Replacements in a 65-residue minibinder against a dihydroneopterin aldolase/epimerase domain

The target is a dihydroneopterin aldolase/epimerase domain-containing protein from Betaproteobacteria.

Target sequence: MLAEIFLRDFVFDCFIGIHDFERGVRQRMQLNIVLQVTRMVPPRDDIALVLDYDYLRLQTLALVKDRVFETQEYLLGKVVDIAFGHPEVIGVLVETCKPDVYPDSAGVGCRLRLSRDEYQALRQQGAWLAD

Starting binder: GPEAYIYENAKGKVEFVSRKLMEHIFADKTDEEIRAFFAENGIKSKEVLAAALEIAAEHRLRKAQ

Computed backbone of the complex, before any changes:
């Protein structure tokens, strides 16, 4: 079984960007996360038998609380690290979006799909985040 | 008002800012805070400053209802 858990259209404020109007103020960020997992439907109605997704929101808020980011690509990489922090996650699809950049667009952002095997290979090769 | 503004940034390069962003960052700011933000970030456009002050004033009027 290959199943998905998702956090959809999660909006929070963070310090991100290099432009003059982005320094010293928080702006909206919209985050979408899909986790690929191998179990979903529990044999009984018991919360202990399902994956707990609360860490996605909680750890993202902790990540951005007192931190300044320059790029969405780097923020996205940190969110991928959070998503793979649960050992049962075998793949992710993560999207960041700045909804306030353009008046005629719902937003501009970046999206990355990664299997755990690809993720581990990138880390072993030194081709992932250094910090 | 316009949906976006063009301004010269602190490095002399032309950039733009959307009204959506300005509404998000300035709605709860005082005029003094907005002027300080412009000074600290080197944003010299009088048109964009006036727009930021109008956004904050409009928000204060809505809150007073």
């Amino acid at each position: 079984m290959l199943a998905e858990i998702f956090l959809r259209d999660f909006v929070f404020d963070c310090f991100i960007g290099i432009h003059d109007f982005e320094r010293g103020v928080r702006q909206r960020m919209q985050l979408n996360i899909v986790l690929q997992v191998t179990r979903m439907v529990p044999p009984r109605d018991d919360i202990a038998l399902v994956l707990d997704y609360d860490y996605l929101r909680l750890q993202t808020l902790a990540l951005v609380k007192d931190r300044v980011f320059e790029t969405q690509e780097y923020l996205l990489g940190k969110v991928v690290d959070i998503a793979f922090g649960h050992p049962e996650v075998i793949g992710v699809l993560v999207e960041t979006c700045k909804p306030d950049v353009y008046p005629d667009s719902a937003g501009v952002g970046c999206r990355l799909r990664l299997s755990r095997d690809e993720y581990q290979a990138l880390r072993q090769q030194g081709a992932w985040l250094a910090d | 008002g316009p949906e976006a503004y063009i301004y010269e940034n602190a490095k002399g390069k032309v950039e733009f800012v959307s009204r959506k962003l300005m509404e998000h960052i300035f709605a709860d700011k005082t005029d003094e805070e907005i002027r300080a933000f412009f000074a600290e970030n080197g944003i010299k456009s009088k048109e964009v400053l006036a727009a930021a002050l109008e956004i904050a004033a409009e928000h204060r009027l809505r809150k007073a209802q």

The structures here are computed, and so is every change in binding: these are predictions, not measurements.

Take the starting design as the first reference, and consider a mutant with four replacements: Leu21His, His24Lys, Phe37Trp and Ile43His. In the reference, Leu21 and His24 lie on the binder's first helix. Leu21 rests against target Asp100, while His24 hydrogen-bonds to target Asp13 and lies along Gln27 and Arg28. Phe37, on the second helix, meets target Phe21 and Val25, and Ile43, in a loop, covers Asp20 and Phe21. How does the mutant compare? It ranks far lower, and the reference stands. The prediction no longer settles on one way of binding, so no new contacts can be read. One possible cause is that Leu21His and Ile43His put more polar side chains where greasy ones sat, but four changes at once leave the blame unassigned.

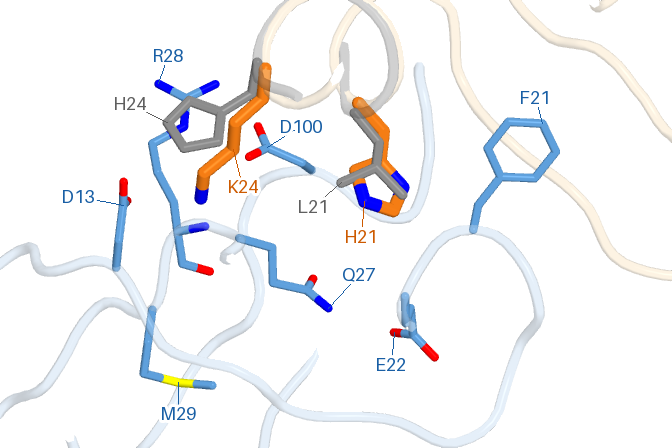
Leu21His and His24Lys laid onto the reference's pose, with the old side chains in gray, the new ones in orange and target residues including Asp13, Gln27, Arg28 and Asp100 in blue. Here and below, any dashes link polar atoms that lie close in one sampled model; a bond that most other predictions lack is treated as absent in the text.

Now consider Glu3Lys with Ile25Tyr, made on the same reference. Glu3 is in a loop near the binder's start and touches target Pro103; Ile25, on the first helix, sits against target Val25. What happens to the predicted binding? It is expected to be hurt badly, and the reference is kept. Again no dependable arrangement emerges. Tyr is much larger than Ile and may not fit beside Val25, though the reversed charge at position 3 changed at the same time.

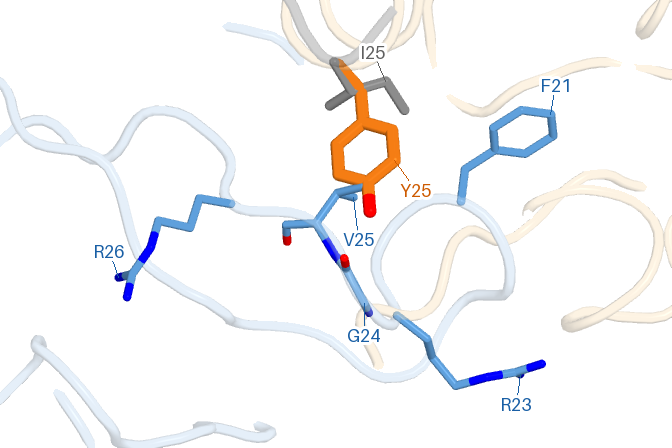
Ile25Tyr laid onto the reference's pose, with target Phe21, Val25 and Arg26 among the residues drawn.

What of a mutant carrying Asn9Ala, Val17Ala, Ile25Arg and Ile43Val? Asn9, on the first strand, only grazes target Asp20. Val17, on the second strand, lies against Phe21; Ile25 meets Val25, and Ile43 covers Asp20 and Phe21. The predicted effect is strongly negative, and the reference does not change. The mutant's contacts cannot be read with any trust. Arg25 would bring a charge to a spot where a nonpolar side chain met Val25, which may contribute, but the four replacements are not separated.

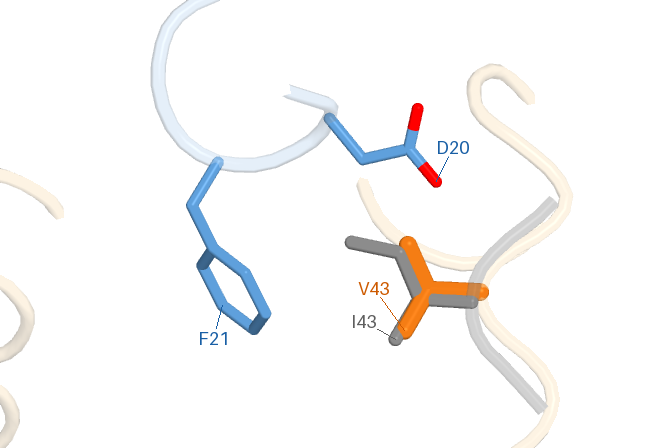
Ile43Val laid onto the reference's pose, with target Asp20 and Phe21 drawn.

A single replacement comes next: Ser18Arg. Ser18 is on the second strand, and its side chain hydrogen-bonds to the backbone of target Asp100. Does Arg serve there? The mutant is predicted to bind far worse, so Ser18 stays. The binding pose is lost, and with only one change made, the loss belongs to this position. Arg is far bulkier than Ser, and probably too large for a place where a small side chain sat close to the target's backbone.

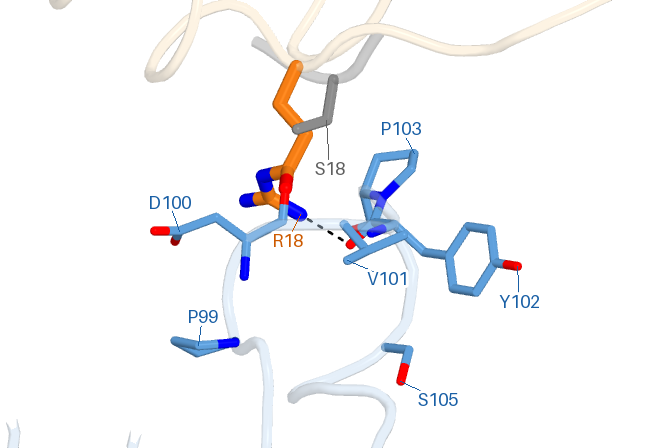
Ser18Arg, with target residues including Asp100, Val101 and Tyr102 drawn.

Suppose instead that Ser18 becomes Asp, together with Phe16Trp, Ile25Arg and Phe37Met. Phe16, also on the second strand, lies against target Tyr102; Ser18 holds the Asp100 backbone, Ile25 meets Val25, and Phe37 touches Phe21 and Val25. Where does this mutant rank? Far below the reference, which is retained. No trustworthy pose remains. Asp18 would place a negative charge near target Asp100, a plausible source of repulsion, but any of the four could share the fault.

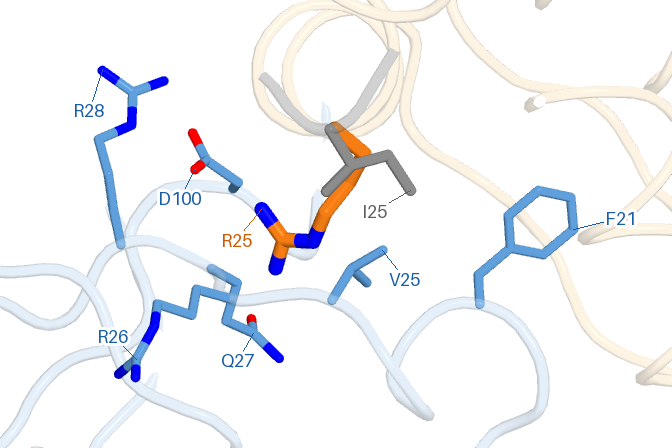
Ile25Arg laid onto the reference's pose, with target Phe21, Val25, Arg26 and Arg28 among the residues drawn.

Next, Glu15Ser is paired with Asn41Arg. Glu15, on the second strand, hydrogen-bonds to target His19 but also sits near the like-charged Asp20. Asn41, at the end of the second helix, only brushes Asp20 and Arg23. What does the pair do? It ranks higher, and both replacements pass into the new reference. Ser15 has no lasting contact with the target, while Arg41 hydrogen-bonds to the backbone of Asp20 and Arg23. Elsewhere, Tyr7 gains a hydrogen bond to Asp20, and Ile25 now reaches Phe21. Removing a negative charge from beside Asp20 may help, as may the new hydrogen bonds; the pair does not show which matters more.

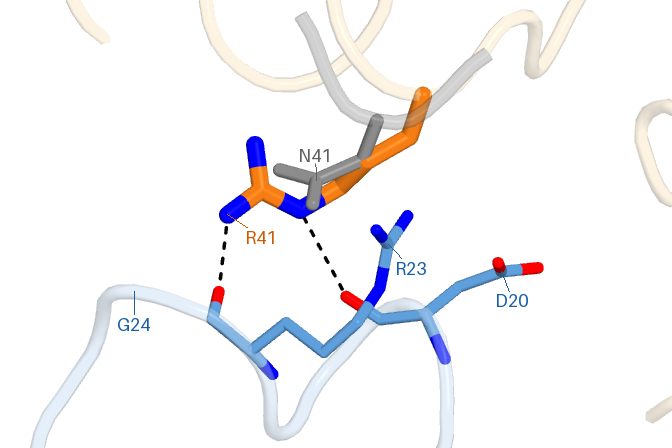
Asn41Arg, with target Asp20, Arg23 and Gly24 drawn.

On this reference, what does Ile43Thr do? Ile43, in the loop after the second helix, lies over target Asp20 and Phe21. The mutant is predicted to bind worse, and Ile43 is kept. Thr43 makes no steady contact. Asn9 moves against Asp20, but Val48, on the third helix, loses its touch on Phe21. Thr is more polar than Ile and offers less greasy surface to Phe21, which probably accounts for part of the drop.

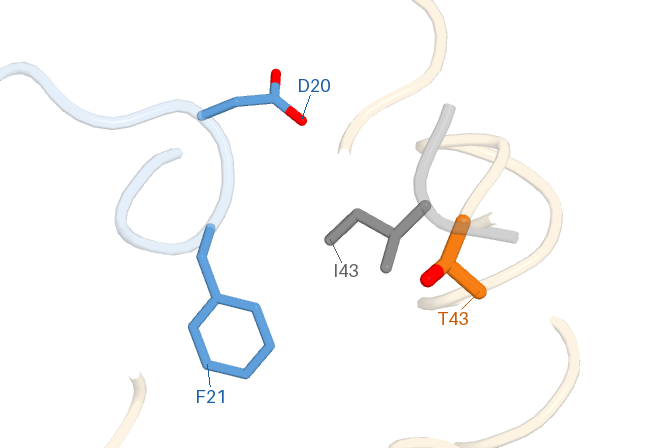
Ile43Thr, with target Asp20 and Phe21 drawn.

Position 25 can also be tested alone, with Ile25Trp. In the reference, Ile25 nestles between target Phe21 and Val25. Is a large aromatic side chain suitable there? The predicted effect is sharply negative, and Ile25 remains. The prediction gives no reliable pose from which to read Trp25's contacts. Since Trp is nonpolar too, size is the likelier problem.

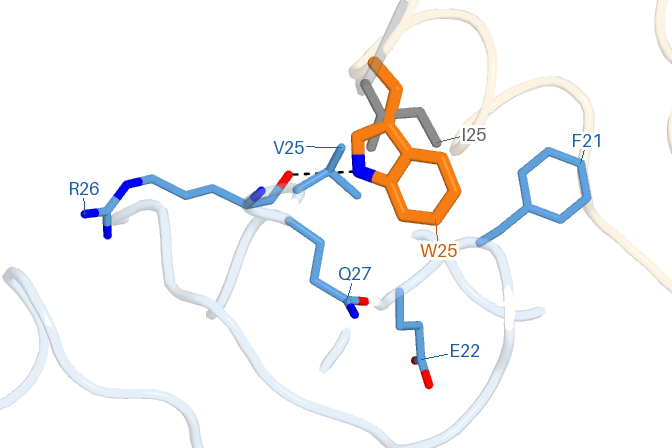
Ile25Trp, with target Phe21, Val25 and Arg26 among the residues drawn.

Consider Asp31Glu with Arg41Lys. Asp31 is on the second helix, away from the target; Arg41 holds the backbone of target Asp20 and Arg23. Does the mutant move? It ranks level with the reference, which therefore stays as it was. Glu31 still touches nothing on the target. Lys41 keeps a hydrogen bond to the Arg23 backbone and lies against that residue, but gives up the one to Asp20, while His24 comes to rest against Asp13. Both Arg and Lys are long and positively charged, which may be why so little changes.

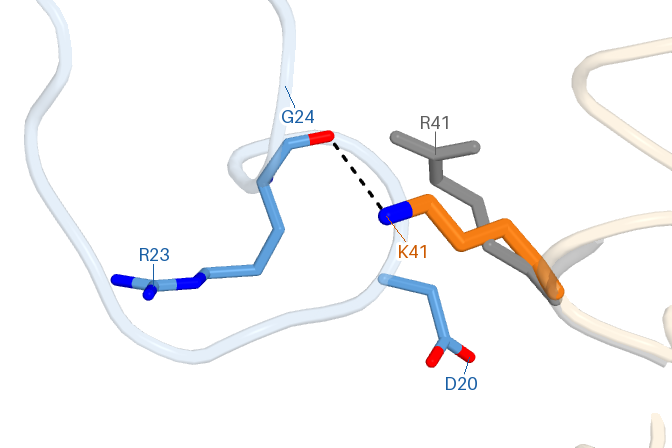
Arg41Lys, with target Asp20, Arg23 and Gly24 drawn.

Now take Lys13Glu. Lys13 is on the second strand and has no steady contact with the target. Can a reversal of charge there matter? The mutant ranks higher, and Glu13 joins the reference. Yet Glu13 does not touch the target either, so the contacts do not explain the gain.

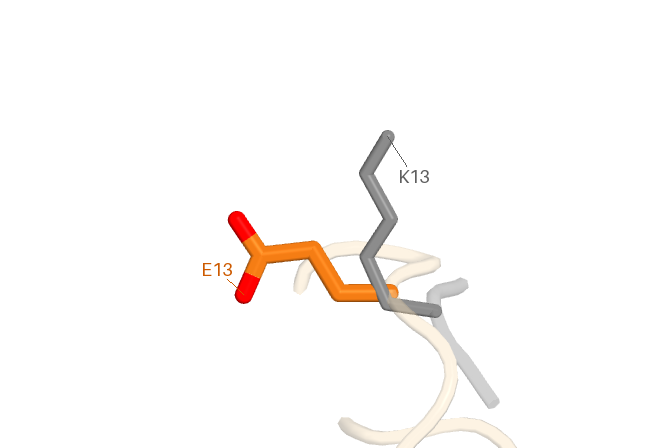
Lys13Glu, with no target residue close enough to be drawn.

What follows from Glu3Tyr, Val17Asn, Lys20Leu and Phe37Lys together? Glu3 touches target Pro103, while Val17 and Phe37 meet Phe21, Phe37 also reaching Val25. Lys20, on the first helix, hydrogen-bonds to the backbone of Pro99, Tyr102 and Ser105 and lies along Asp100 and Pro103. The mutant is expected to bind far worse, and none of the four is adopted. No stable pose is predicted. The side chain of Leu cannot form the hydrogen bonds that Lys20 made, a likely part of the loss, though the other three changes may matter as much.

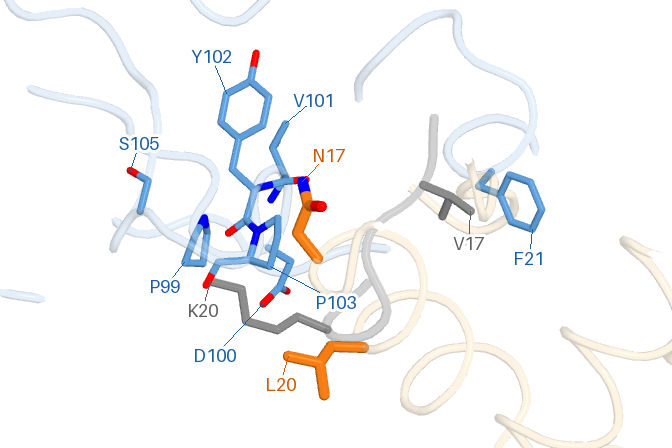
Val17Asn and Lys20Leu laid onto the reference's pose, with target Phe21, Pro99, Asp100, Tyr102 and Ser105 among the residues drawn.

Lys20Arg examines the same position on its own. With the contacts of Lys20 just described, what does Arg do in its place? It makes no real difference to the predicted binding, and Lys20 is retained. Arg20 holds the same three backbone positions and still lies against Asp100, though it leaves Pro103. A long, positively charged side chain seems to be what counts here, and either residue supplies one.

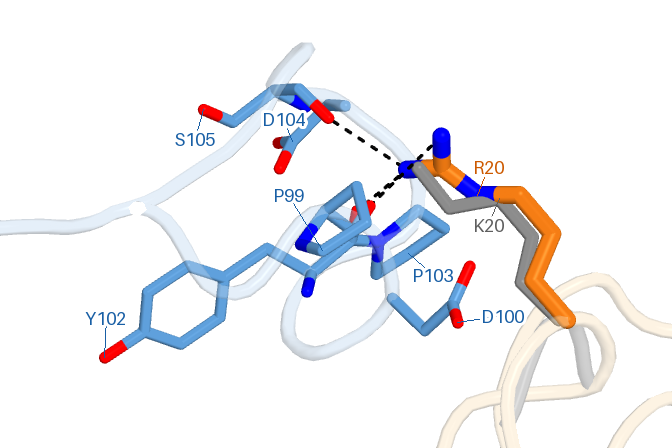
Lys20Arg, with target Pro99, Asp100, Tyr102, Pro103 and Ser105 among the residues drawn.

Next is Met22Asn. Met22, on the first helix, lies against target Phe21. How does a polar side chain fare? It ranks far lower, and Met22 stays. Asn22 only just reaches Phe21. It is smaller and more polar than Met, so it probably makes a poorer partner for an aromatic ring.

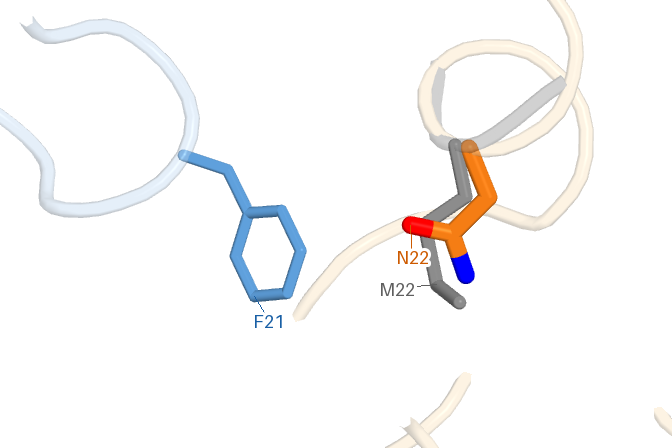
Met22Asn, with target Phe21 drawn.

Phe16Glu changes the second-strand residue that lies against target Tyr102. What does a charged side chain do there? The predicted effect is strongly negative, and Phe16 is kept. The binding pose is no longer dependable. Glu has neither the ring nor the greasy surface that Phe16 set against Tyr102, which is the likely reason.

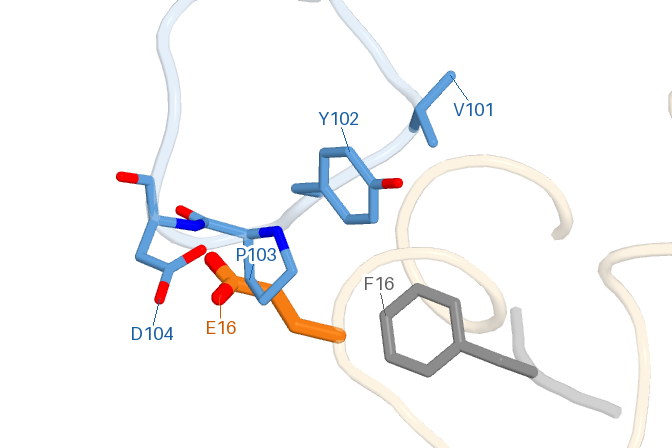
Phe16Glu laid onto the reference's pose, with target Val101, Tyr102 and Pro103 among the residues drawn.

Four replacements come together again: Glu3Leu, Glu23Gln, His24Asn and Ala39Arg. Glu3 touches Pro103, and His24 bonds to Asp13 and lies along Gln27 and Arg28; Glu23 and Ala39 have no steady contact. Is the set an improvement? It ranks lower, and the reference is unchanged. Leu3 still touches Pro103, and positions 23 and 39 still touch nothing. Asn24 hydrogen-bonds to the backbone of Arg28 but loses Asp13. That lost bond is a reasonable suspect, not a proven one.

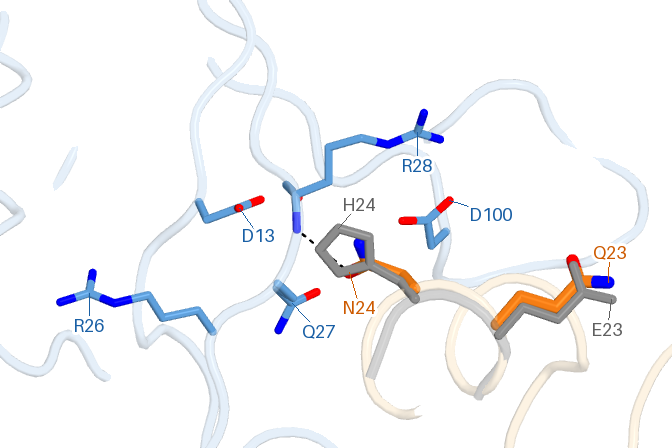
Glu23Gln and His24Asn, with target Asp13, Gln27 and Arg28 among the residues drawn.

What does Glu3Asp do by itself? Glu3 lies against target Pro103, and Asp keeps its charge on a shorter side chain. The mutant is predicted to bind better, and Asp3 enters the reference. It still rests on Pro103. The only other change is that Arg41 comes near the like-charged Arg23, which should not help, so the contacts leave the gain unexplained.

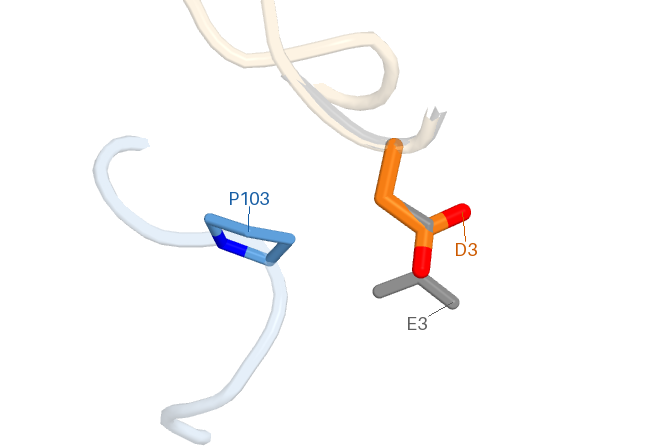
Glu3Asp, with target Pro103 drawn.

Try Asp3Asn, Ala4Thr, Tyr7Phe and His24Arg as one mutant. Asp3 and Ala4, near the binder's start, both touch Pro103. Tyr7, on the first strand, hydrogen-bonds to Asp20 and lies against Phe21, while His24 bonds to Asp13 beside Gln27 and Arg28. Which way does the ranking go? Far down, and the reference holds. No reliable pose is left. Phe lacks the hydroxyl of Tyr, so its side chain could not hydrogen-bond to Asp20; that may contribute, but the set does not isolate it.

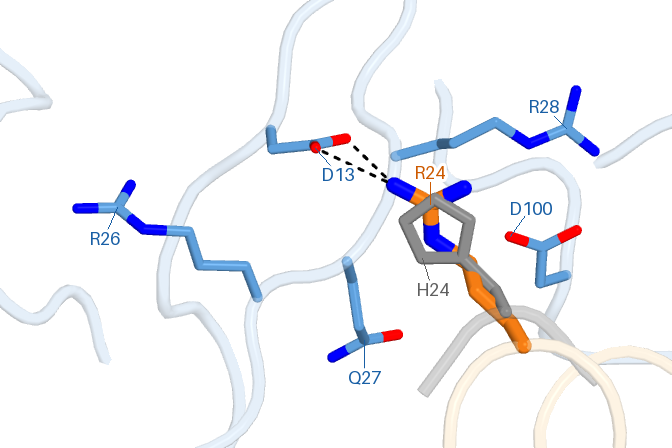
His24Arg, with target Asp13, Gln27 and Arg28 among the residues drawn.

Then there is Ala4Glu with Phe26Met, Ser45Asp and Lys46Glu. Ala4 touches Pro103, and Phe26, on the first helix, meets Phe21. Ser45, in a loop, and Lys46, on the third helix, have no steady contact. What is the combined effect? It is positive, and all four replacements are carried forward. Glu4 still touches Pro103 and Met26 still meets Phe21, while Asp45 and Glu46 remain clear of the target. Lys20 leaves Pro103 and Val48 leaves Phe21, so the contacts do not account for the gain, nor can it be credited to any one change.

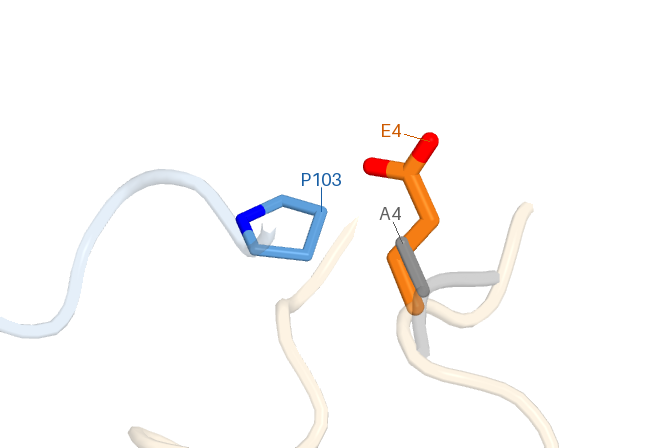
Ala4Glu, with target Pro103 drawn.

Finally, Phe16Leu. In the current reference, Phe16 lies against target Val101 and Tyr102. Is a greasy side chain without a ring enough? The mutant ranks lower, and Phe16 stays. Leu16 makes no steady contact, although Lys20 regains Pro103. Leu is smaller than Phe and not aromatic, so it probably cannot cover the same surface.

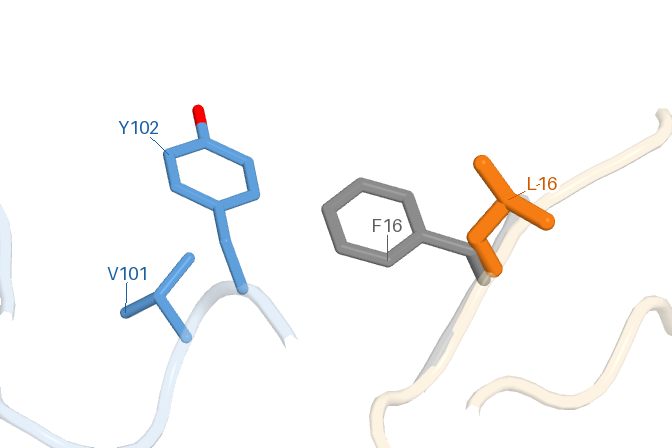
Phe16Leu, with target Val101 and Tyr102 drawn.

The best design therefore carries Glu3Asp, Ala4Glu, Lys13Glu, Glu15Ser, Phe26Met, Asn41Arg, Ser45Asp and Lys46Glu, and is predicted to bind far better than the starting design.

Final binder: GPDEYIYENAKGEVSFVSRKLMEHIMADKTDEEIRAFFAERGIKDEEVLAAALEIAAEHRLRKAQ

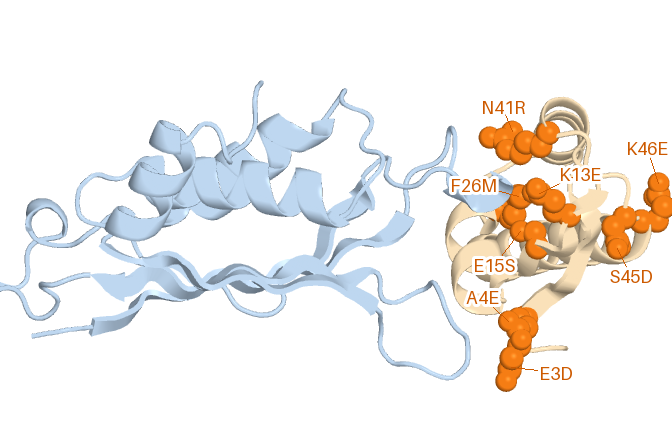
The whole final complex, with the target in pale blue, the binder in pale orange and the side chains that differ from the start as orange spheres.

What, then, do the predictions favor against this target? Its Phe21 wants a greasy surround. Met22 and Ile25 matter most clearly, since Asn at 22 and Trp at 25 each cost a great deal alone; position 25 appears to want a nonpolar side chain of modest size. Ile43 is better than Thr. Val17 and Phe37 also touch Phe21, but were changed only in groups that ranked far lower, so their own weight is uncertain.

Along target residues 99 to 105, the predictions favor a small Ser at 18, a long positive side chain at 20, where Lys and Arg are equivalent, and an aromatic Phe at 16, where Leu is worse and Glu far worse. Beside Pro103, Asp at 3 outranks Glu.

Near Asp20 and Arg23, Arg at 41 offers hydrogen bonds to the backbone, though its gain came together with the removal of Glu15. His24 is best kept for its bond to Asp13, with the caution that its replacements were never tested alone. Glu13 helps without touching the target, a reminder that contacts do not explain everything. Above all, avoid bulk at 18 and 25, and polar or charged side chains where Phe21 and Tyr102 meet greasy ones.